Scientist: How does this starting antibody Fv sit on its target, a bacterial BrnT family toxin?

Target: MEYKWDETKNEANIRKHKIDFSDVPAVFKGAMLIDYADRFDYGEDRWIGMGLLYGIVVVVVFTEPGEDTLRIISARKGVATEAESFGYG

Starting design: VH: QVQLVQSGAEVKKPGASVKVSCKAFGYLSKRYYIHWVRQAPGQGLEWVGWIHPKLGLTNYAQKFQGRVTMTRDTSISTAYMELSRLRSDDTAVYYCARAEYSFDHPIKLDYWGQGTMVTVSS VL: DIQMTQSPSSVSASVGDRVTIACRASQSISNYLNWYQQRPGKAPQLLIYAADSLYSGVPSRFSGSGSGTDFTLTINSLQPEDFATYYCQQSWSESWTFGGGTKLEIK

Predicted complex (target, then binder):
């Protein structure tokens, strides 16, 4: 599995959410709940996943531009209701 | 309706590996996972892990971490489970089962394959 | 891991009887509890999900109840085809676990 992102979007995500995309691959190596979000204008599917980053529930938006390649779009800490849905209530 | 068809029975020696396949037929949404569950003779059910067939993401039970590998081939709608360094207590029927995930849903295994008997003996 | 304890481990009953099977979780799992039926030599089949929701095509003589740690499966008016082993299973945590099973034998 390869992980990609736009560094400008990563810098914005660090400022807004305090999560560096370089840490996010660890989320994909553990337990996750993954749902299909929508299809972007150019035909790339968008996914939303919940998983753990250092014991904290996080929500990651990502795409799959190619087989075994994930592009990280955003990552944030899950709110209480999201943590409960993941079994951390 | 969904149907899961598994590969045939296998007999293996200790220390070998086995790869079981699970082919999905019928309608499959992008929201489904394939779970693997095993059952030793006369025993209960034991969860092995899951694979997301579209994304290739996996999660394994701690007991199997380092010995199990789950893969897929999206072109033929087939998931695989490979178990390495086999020992006699790996003798079991291995089932694949489907779960459709949504954040709003209780997760459940609603479609099961027929099972694949794996026998590990010297 | 969340331990799932089923009782009894086996039960013998007659056609027409009411049978109740218990499942207890080692910690609260809300309603994230499923029940499966496994007939001899067959794959398991889903009966009940979310503790009390009947899966499509399952006869209404089956019902589930409970939340938190204590759950029950009830079979009203036992039929010959109900001869099987029943498993509870939690989907609350990232590591799924099954109960040890309850074997139902029909006299």
């Amino acid at each position: 599995m390869e992980y990609k992102w736009d560094e400008t979007k990563n810098e914005a995500n660090i400022r807004k959410h305090k999560i560096d995309f370089s840490d996010v691959p660890a989320v994909f190596k553990g337990a996750m709940l993954i749902d299909y979000a929508d299809r972007f204008d150019y035909g790339e599917d968008r996914w939303i996943g919940m998983g753990l980053l250092y014991g904290i529930v996080v929500v990651v938006v990502f795409t799959e531009p190619g087989e075994d390649t994930l592009r990280i779009i955003s990552a944030r800490k899950g709110v209480a209701t999201e943590a409960e849905s993941f079994g951390y209530g | 309706q969904v149907q899961l068809v598994q590969s045939g029975a296998e007999v293996k020696k200790p220390g070998a590996s086995v790869k079981v396949s699970c082919k999905a037929f019928g309608y499959l949404s992008k929201r489904y996972y394939i779970h693997w569950v095993r059952q030793a003779p006369g025993q209960g059910l034991e969860w092995v892990g899951w694979i997301h067939p579209k994304l290739g993401l996996t999660n394994y039970a701690q007991k199997f971490q380092g010995r199990v590998t789950m893969t897929r081939d999206t072109s033929i709608s087939t998931a695989y489970m490979e178990l390495s360094r086999l020992r006699s207590d790996d003798t079991a029927v291995y089932y694949c089962a489907r779960a459709e995930y949504s954040f709003d849903h209780p997760i459940k295994l609603d479609y099961w394959g027929q099972g694949t008997m794996v026998t590990v003996s010297s | 891991d969340i331990q799932m304890t089923q009782s009894p481990s086996s039960v013998s009953a007659s056609v027409g009887d009411r049978v109740t099977i218990a499942c207890r979780a080692s910690q609260s799992i809300s309603n994230y509890l499923n029940w499966y039926q496994q007939r001899p030599g067959k794959a398991p089949q889903l009966l009940i999900y979310a503790a009390d929701s009947l899966y499509s095509g399952v006869p209404s003589r089956f019902s589930g109840s409970g939340s938190g740690t204590d759950f029950t499966l009830t079979i009203n008016s036992l039929q010959p085809e109900d001869f099987a082993t029943y498993y509870c299973q939690q989907s609350w945590s990232e590591s799924w676990t099954f109960g040890g099973g309850t074997k139902l034998e029909i006299k």

Colleague: Every structure and binding effect here is computed, not measured. Binder residues carry H: or L: for the heavy or light chain, numbered sequentially along each; unprefixed residues are the target's.

CDR-H2 covers a hydrophobic patch including Ile34, Trp47 and Phe62, while CDR-H3 lies against the strand around Leu33. Salt bridges reach Asp35, Asp45, Glu64 and Asp68, and CDR-L3 touches Ala31 and Gly87. Each variant is compared with the template, the best design so far.

Scientist: How does binding shift, if at all, with H:p.His52Tyr?

Colleague: It shifts sharply downward in the prediction. H:His52 in CDR-H2 rests against Ile34 and Trp47, and the variant has no reliable pose. The larger ring may not fit there.

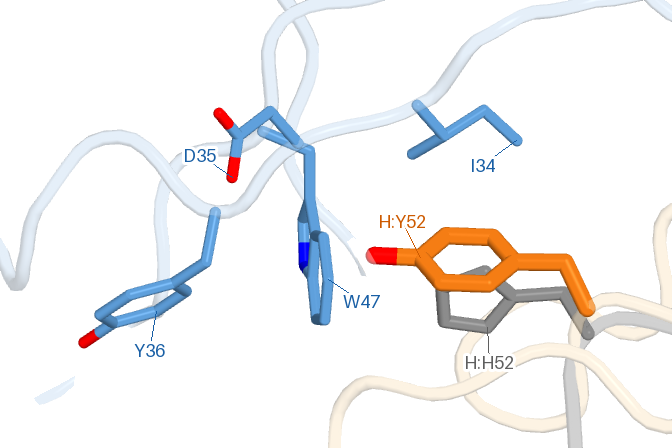
H:p.His52Tyr overlaid on the template pose near Ile34 and Trp47, with the old side chain gray, the new orange and target residues blue. Dashes in these pictures mark polar contacts in a single prediction; the discussion ignores those that don't recur across predictions.

Scientist: Would H:p.Leu57Trp be a gain or a loss?

Colleague: A large predicted loss. H:Leu57 in CDR-H2 nestles among Phe28, Ile34 and Leu70. Tryptophan yields no convincing placement, suggesting that a hydrophobic side chain here must also be compact.

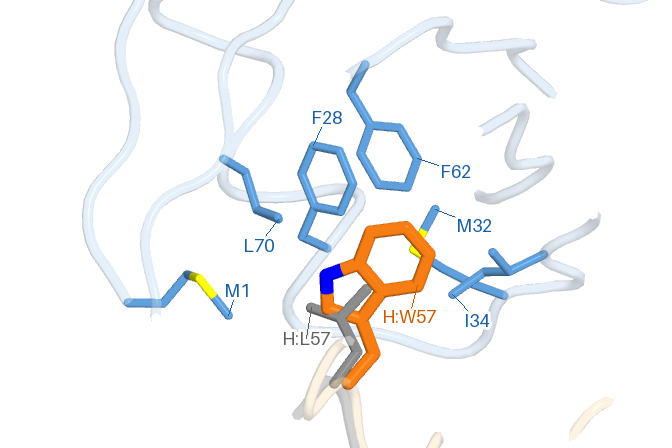
H:p.Leu57Trp overlaid on the template pose near Phe28, Ile34 and Leu70.

Scientist: With H:p.Trp50Ile, does the binder become less sticky?

Colleague: Yes, it is predicted to be far less sticky. H:Trp50 in CDR-H2 lies against Met32, and with isoleucine the pose is uncertain. Methionine often favors aromatic faces, which isoleucine cannot offer.

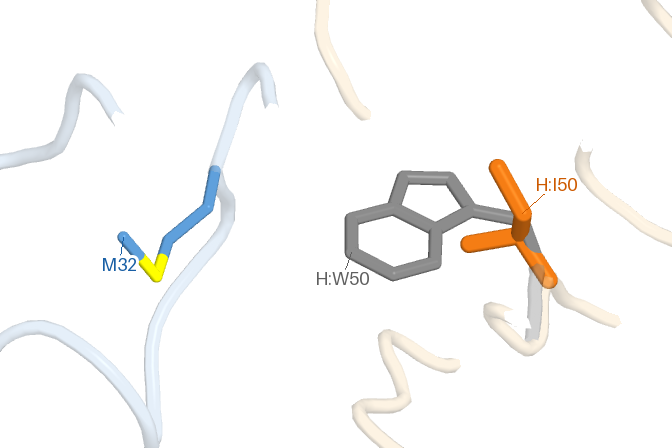
H:p.Trp50Ile beside Met32.

Scientist: Does H:p.Leu55Phe weaken or strengthen binding?

Colleague: It weakens predicted binding. H:Leu55 in CDR-H2 fits between Ile34, Trp47, Phe62 and Glu64. Phenylalanine gives no dependable pose, perhaps because its rigid ring crowds those neighbors.

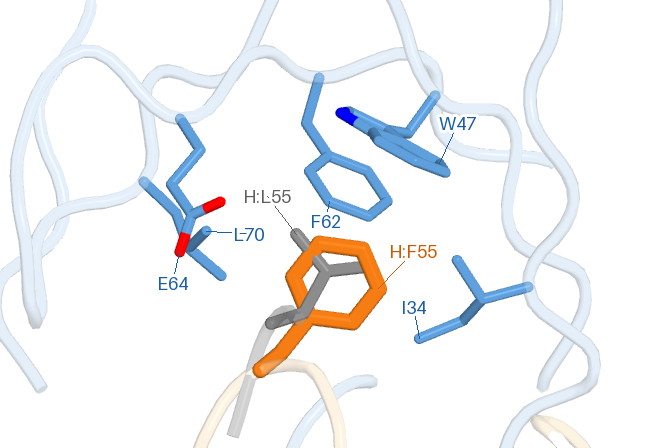
H:p.Leu55Phe among Ile34, Trp47, Phe62 and Glu64.

Scientist: Which way does binding shift with H:p.Phe103Tyr?

Colleague: Far downward, as modelled. H:Phe103 in CDR-H3 spans two strands, touching Leu33 through Asp35 and Ile48 through Met50. The variant cannot be placed reliably; burying a hydroxyl in this mostly nonpolar spot is probably costly.

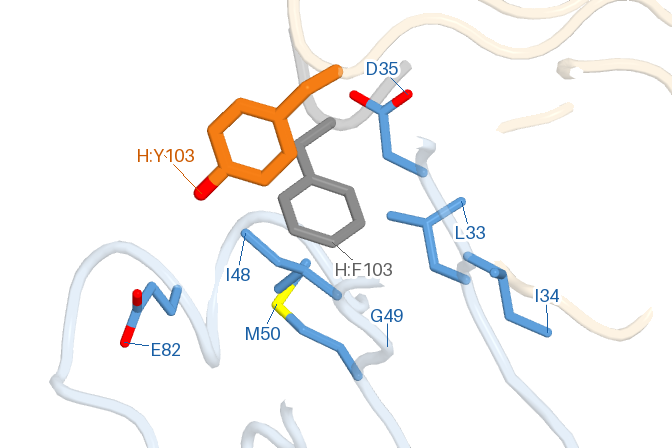
H:p.Phe103Tyr near Leu33, Ile48 and Met50.

Scientist: Is H:p.Tyr101Phe + L:p.Ser95Pro a gain or a loss?

Colleague: A predicted gain, and the pair enters the template. In CDR-H3, H:Tyr101 touches only Leu33, whereas H:Phe101 also reaches Ile34 and Asp35. Elsewhere, H:Leu57 picks up Met1 and H:Asn59 picks up Gly30. Neither residue at L:95 in CDR-L3 makes lasting target contact. Dropping the hydroxyl may let the ring settle closer, and proline may stiffen its loop, but their contributions cannot be separated.

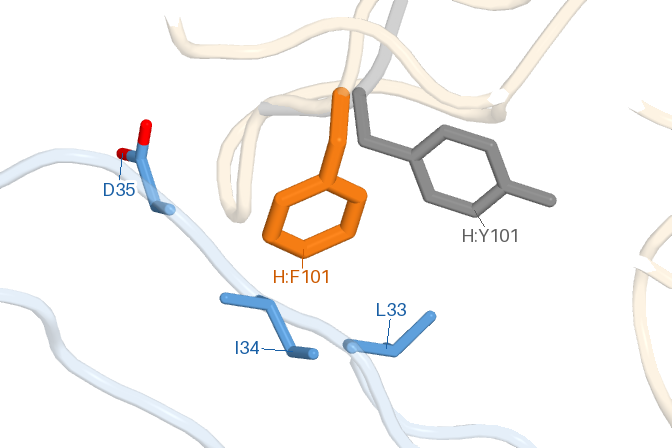
H:p.Tyr101Phe beside Leu33, Ile34 and Asp35.

Scientist: Does H:p.Arg31Ile + H:p.Phe103Tyr make the binder less sticky?

Colleague: Yes, much less in the prediction, with no trustworthy pose. H:Arg31 in CDR-H1 forms a salt bridge with Asp35 and a hydrogen bond to the Tyr36 backbone; an isoleucine side chain can do neither. However, H:p.Phe103Tyr does badly alone and could explain the drop.

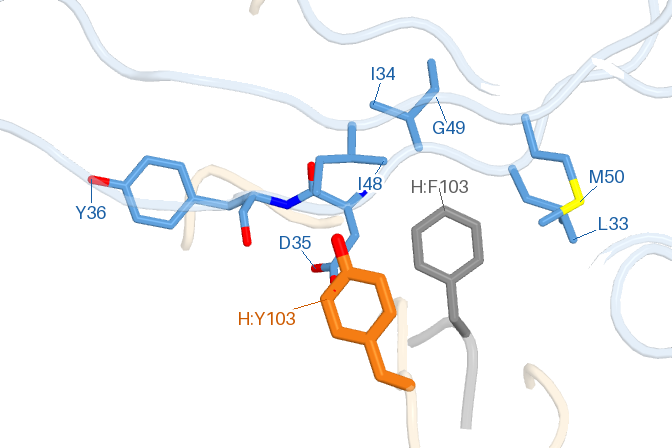
H:p.Phe103Tyr overlaid on the template pose near Leu33, Asp35 and Met50.

Scientist: Does H:p.Leu55Asp + H:p.Phe101Met weaken or strengthen binding?

Colleague: It greatly weakens computed binding, leaving the pose unresolved. Aspartate brings charge where leucine meets Ile34, Trp47 and Phe62, and methionine replaces the ring lying along Leu33 to Asp35. Either could be responsible.

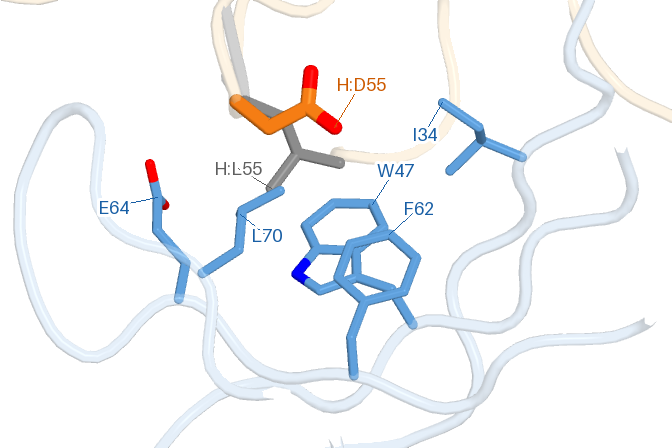
H:p.Leu55Asp overlaid on the template pose near Trp47, Phe62 and Glu64.

Scientist: How does binding move with H:p.Leu57Trp + H:p.Phe103Leu?

Colleague: Steeply downward, by prediction, and no clear pose emerges. Tryptophan again replaces the leucine beside Phe28 and Leu70, a substitution already unfavorable alone. That obscures whether leucine at H:103 can cover Ile48 and Met50.

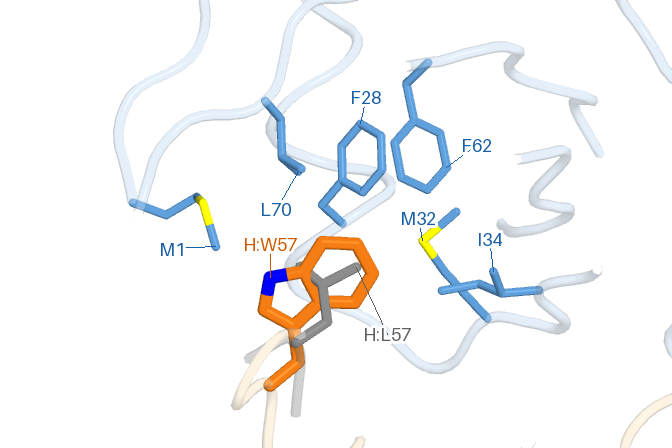
H:p.Leu57Trp near Met1, Phe28 and Leu70.

Scientist: Would L:p.Tyr32Asn be a gain or a loss?

Colleague: A computed gain, so it joins the template. L:Tyr32 in CDR-L1 hydrogen-bonds to the Ser85 backbone, while asparagine has no persistent contact. The H:Phe103 backbone gains a hydrogen bond to Asp35, although H:Arg31 and H:Phe101 lose packing against Asp35, and H:Tyr33 against Ile34. CDR-H3 may be resettling, but these mixed changes do not clearly explain the gain.

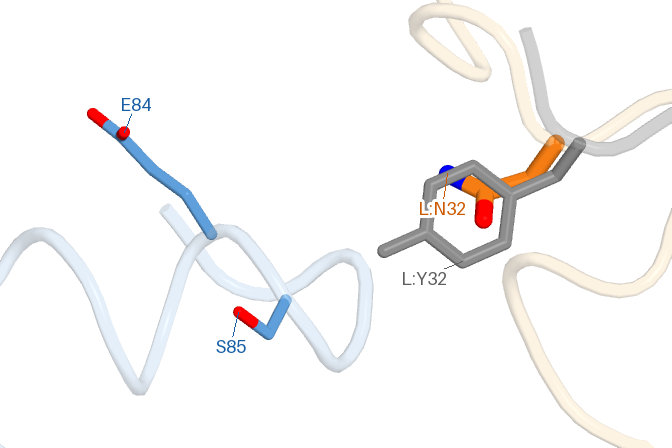
L:p.Tyr32Asn near Glu84 and Ser85.

Scientist: Is the binder less sticky with H:p.Leu55Thr + H:p.Asn59Ile?

Colleague: Yes, far less as modelled, and its placement is uncertain. Threonine is shorter and more polar than the leucine against Trp47 and Phe62, while isoleucine changes the CDR-H2 residue touching Gly30. Neither substitution can be singled out.

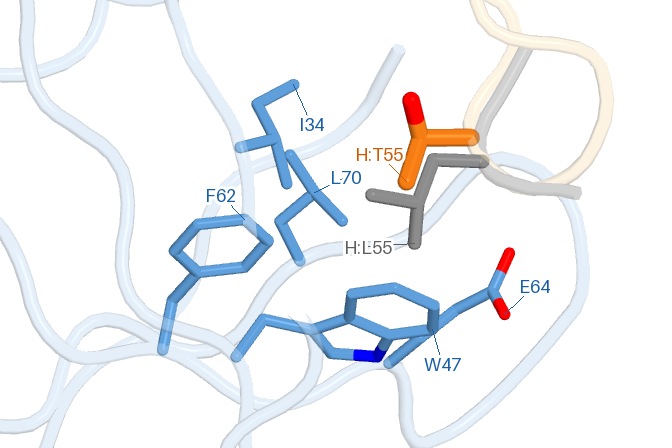
H:p.Leu55Thr overlaid on the template pose near Ile34, Trp47 and Phe62.

Scientist: Does H:p.Trp50Tyr weaken or strengthen binding?

Colleague: It weakens predicted binding severely. Tyrosine trades packing against Met32 for a hydrogen bond to its backbone. New contacts appear, including a salt bridge from H:Arg72 to Glu67, but H:Asn59 leaves Gly30 and H:Phe103 loses its backbone bond to Asp35. Tryptophan's broad surface seems to matter more than simply having a ring.

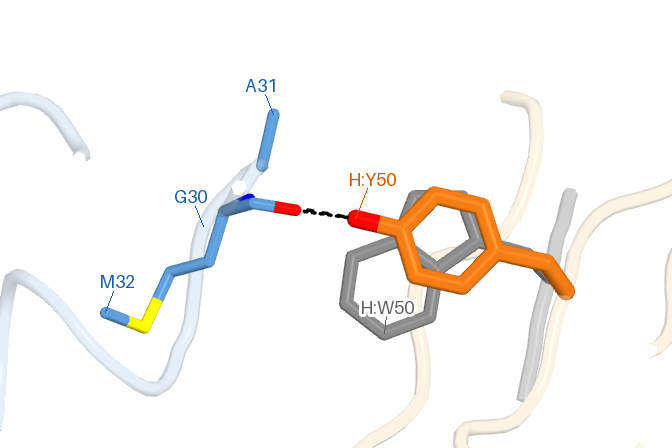
H:p.Trp50Tyr beside Gly30, Ala31 and Met32.

Scientist: What shift, if any, comes with H:p.Leu57Asp?

Colleague: A large downward one is predicted. Leucine touches Met1, Phe28 and Leu70, whereas aspartate gives no credible pose. A carboxylate would probably shed water there without finding a polar partner.

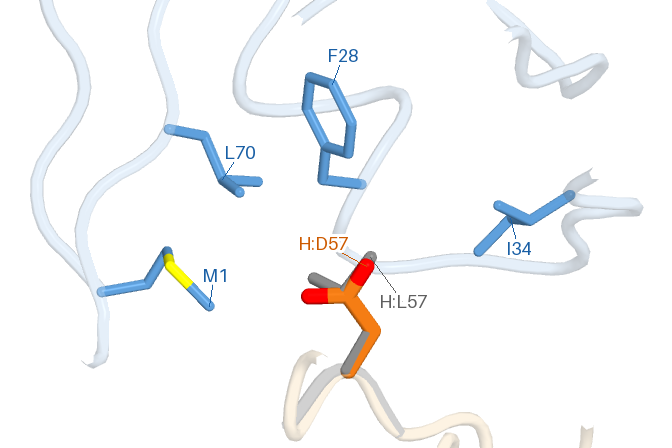
H:p.Leu57Asp overlaid on the template pose near Met1, Phe28 and Leu70.

Scientist: Is H:p.Lys30Val a gain or a loss?

Colleague: Neither: predicted binding is about the same, and the template keeps lysine. Valine at this CDR-H1 position still meets Tyr36 and Trp47. It loses the Asp45 salt bridge but also removes a positive charge near Arg39, so the effects may cancel.

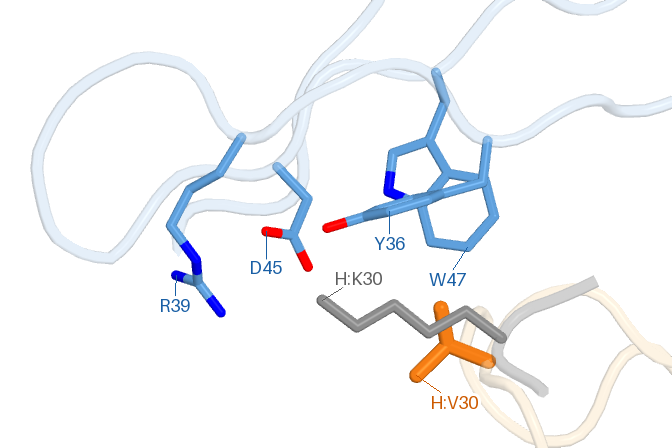
H:p.Lys30Val among Tyr36, Arg39, Asp45 and Trp47.

Scientist: Does H:p.Arg31His leave the binder less sticky?

Colleague: No, about equally sticky by prediction, and arginine stays. Histidine gives up the Asp35 salt bridge and the Tyr36 backbone bond, but still leans on Tyr36 and adds Trp47. Ring packing may compensate.

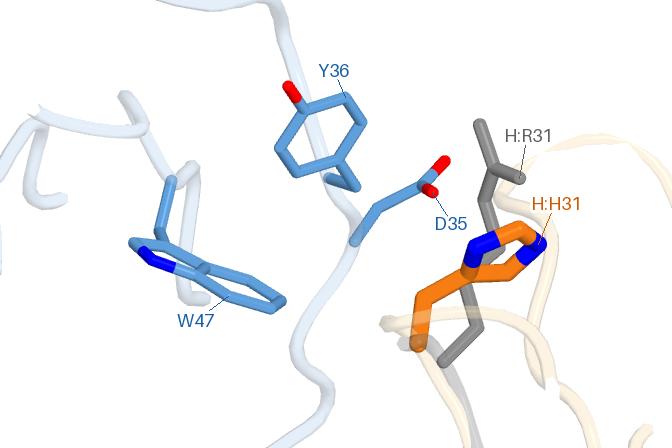
H:p.Arg31His near Asp35, Tyr36 and Trp47.

Scientist: Does H:p.Trp50Leu + H:p.Lys54His weaken or strengthen binding?

Colleague: It weakens modelled binding. Leucine loses touch with Met32, and histidine at H:54 in CDR-H2 keeps Trp47 but lacks lysine's salt bridge to Glu64. H:Tyr33 also loses its hydrogen bond to the Met32 backbone. Both substitutions may contribute.

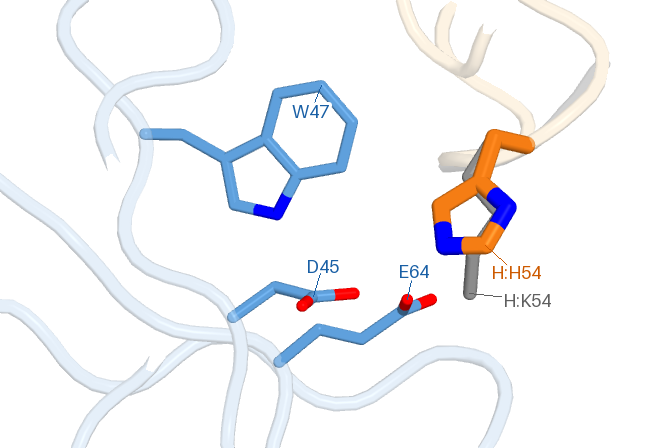
H:p.Lys54His near Asp45, Trp47 and Glu64.

Scientist: How does binding shift with H:p.Ala99Leu?

Colleague: Upward in the prediction, and the template takes it. Neither side chain at this CDR-H3 position holds a target contact. Yet H:Phe101 regains packing against Asp35, H:Ser102 gains a hydrogen bond to it, and H:Lys30 now presses against Asp45. Leucine may fill space within the antibody and support the loop.

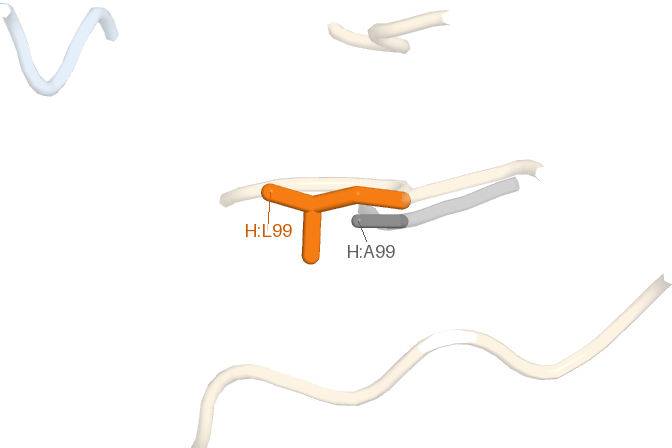
H:p.Ala99Leu, with no target residue close enough to draw.

Scientist: Would H:p.Phe101Asp be a gain or a loss?

Colleague: A large predicted loss, without a reliable pose. Aspartate removes the ring covering Leu33, Ile34 and Asp35, and its charge probably repels Asp35.

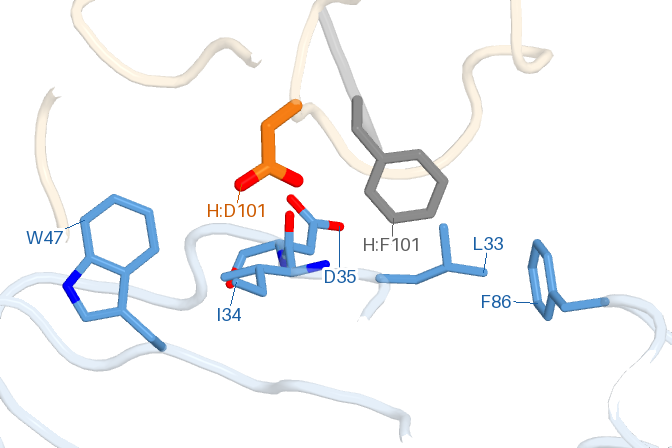
H:p.Phe101Asp overlaid on the template pose near Leu33, Ile34 and Asp35.

Scientist: Which design ranks highest overall?

Colleague: The one carrying H:p.Ala99Leu + H:p.Tyr101Phe + L:p.Tyr32Asn + L:p.Ser95Pro. It is predicted to bind far better than the start, with a confidently modelled interface.

Final design: VH: QVQLVQSGAEVKKPGASVKVSCKAFGYLSKRYYIHWVRQAPGQGLEWVGWIHPKLGLTNYAQKFQGRVTMTRDTSISTAYMELSRLRSDDTAVYYCARLEFSFDHPIKLDYWGQGTMVTVSS VL: DIQMTQSPSSVSASVGDRVTIACRASQSISNNLNWYQQRPGKAPQLLIYAADSLYSGVPSRFSGSGSGTDFTLTINSLQPEDFATYYCQQSWSEPWTFGGGTKLEIK

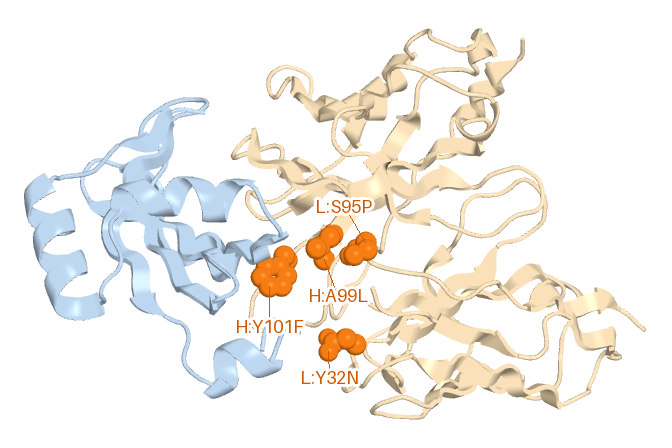
The final complex, with the target pale blue, the binder pale orange and side chains that differ from the start as orange spheres.

Scientist: So what does this target want from a binder?

Colleague: The predictions favor closely fitted, mostly hydrophobic side chains over its strands: tryptophan at H:50, histidine at H:52, leucines at H:55 and H:57, and phenylalanines at H:101 and H:103. Around them, H:Tyr33 hydrogen-bonds to the target backbone and CDR-H3 to Asp35.

They also favor leucine at H:99 and asparagine at L:32, apparently for indirect reasons, while proline at L:95 is supported only as part of a pair. H:30 and H:31 are more forgiving, each able to give up a salt bridge while packing remains. What the predictions disfavor is a bulkier ring at H:52, H:55 or H:57, a smaller residue at H:50, a hydroxyl on the H:103 ring, or negative charge at H:57 or H:101.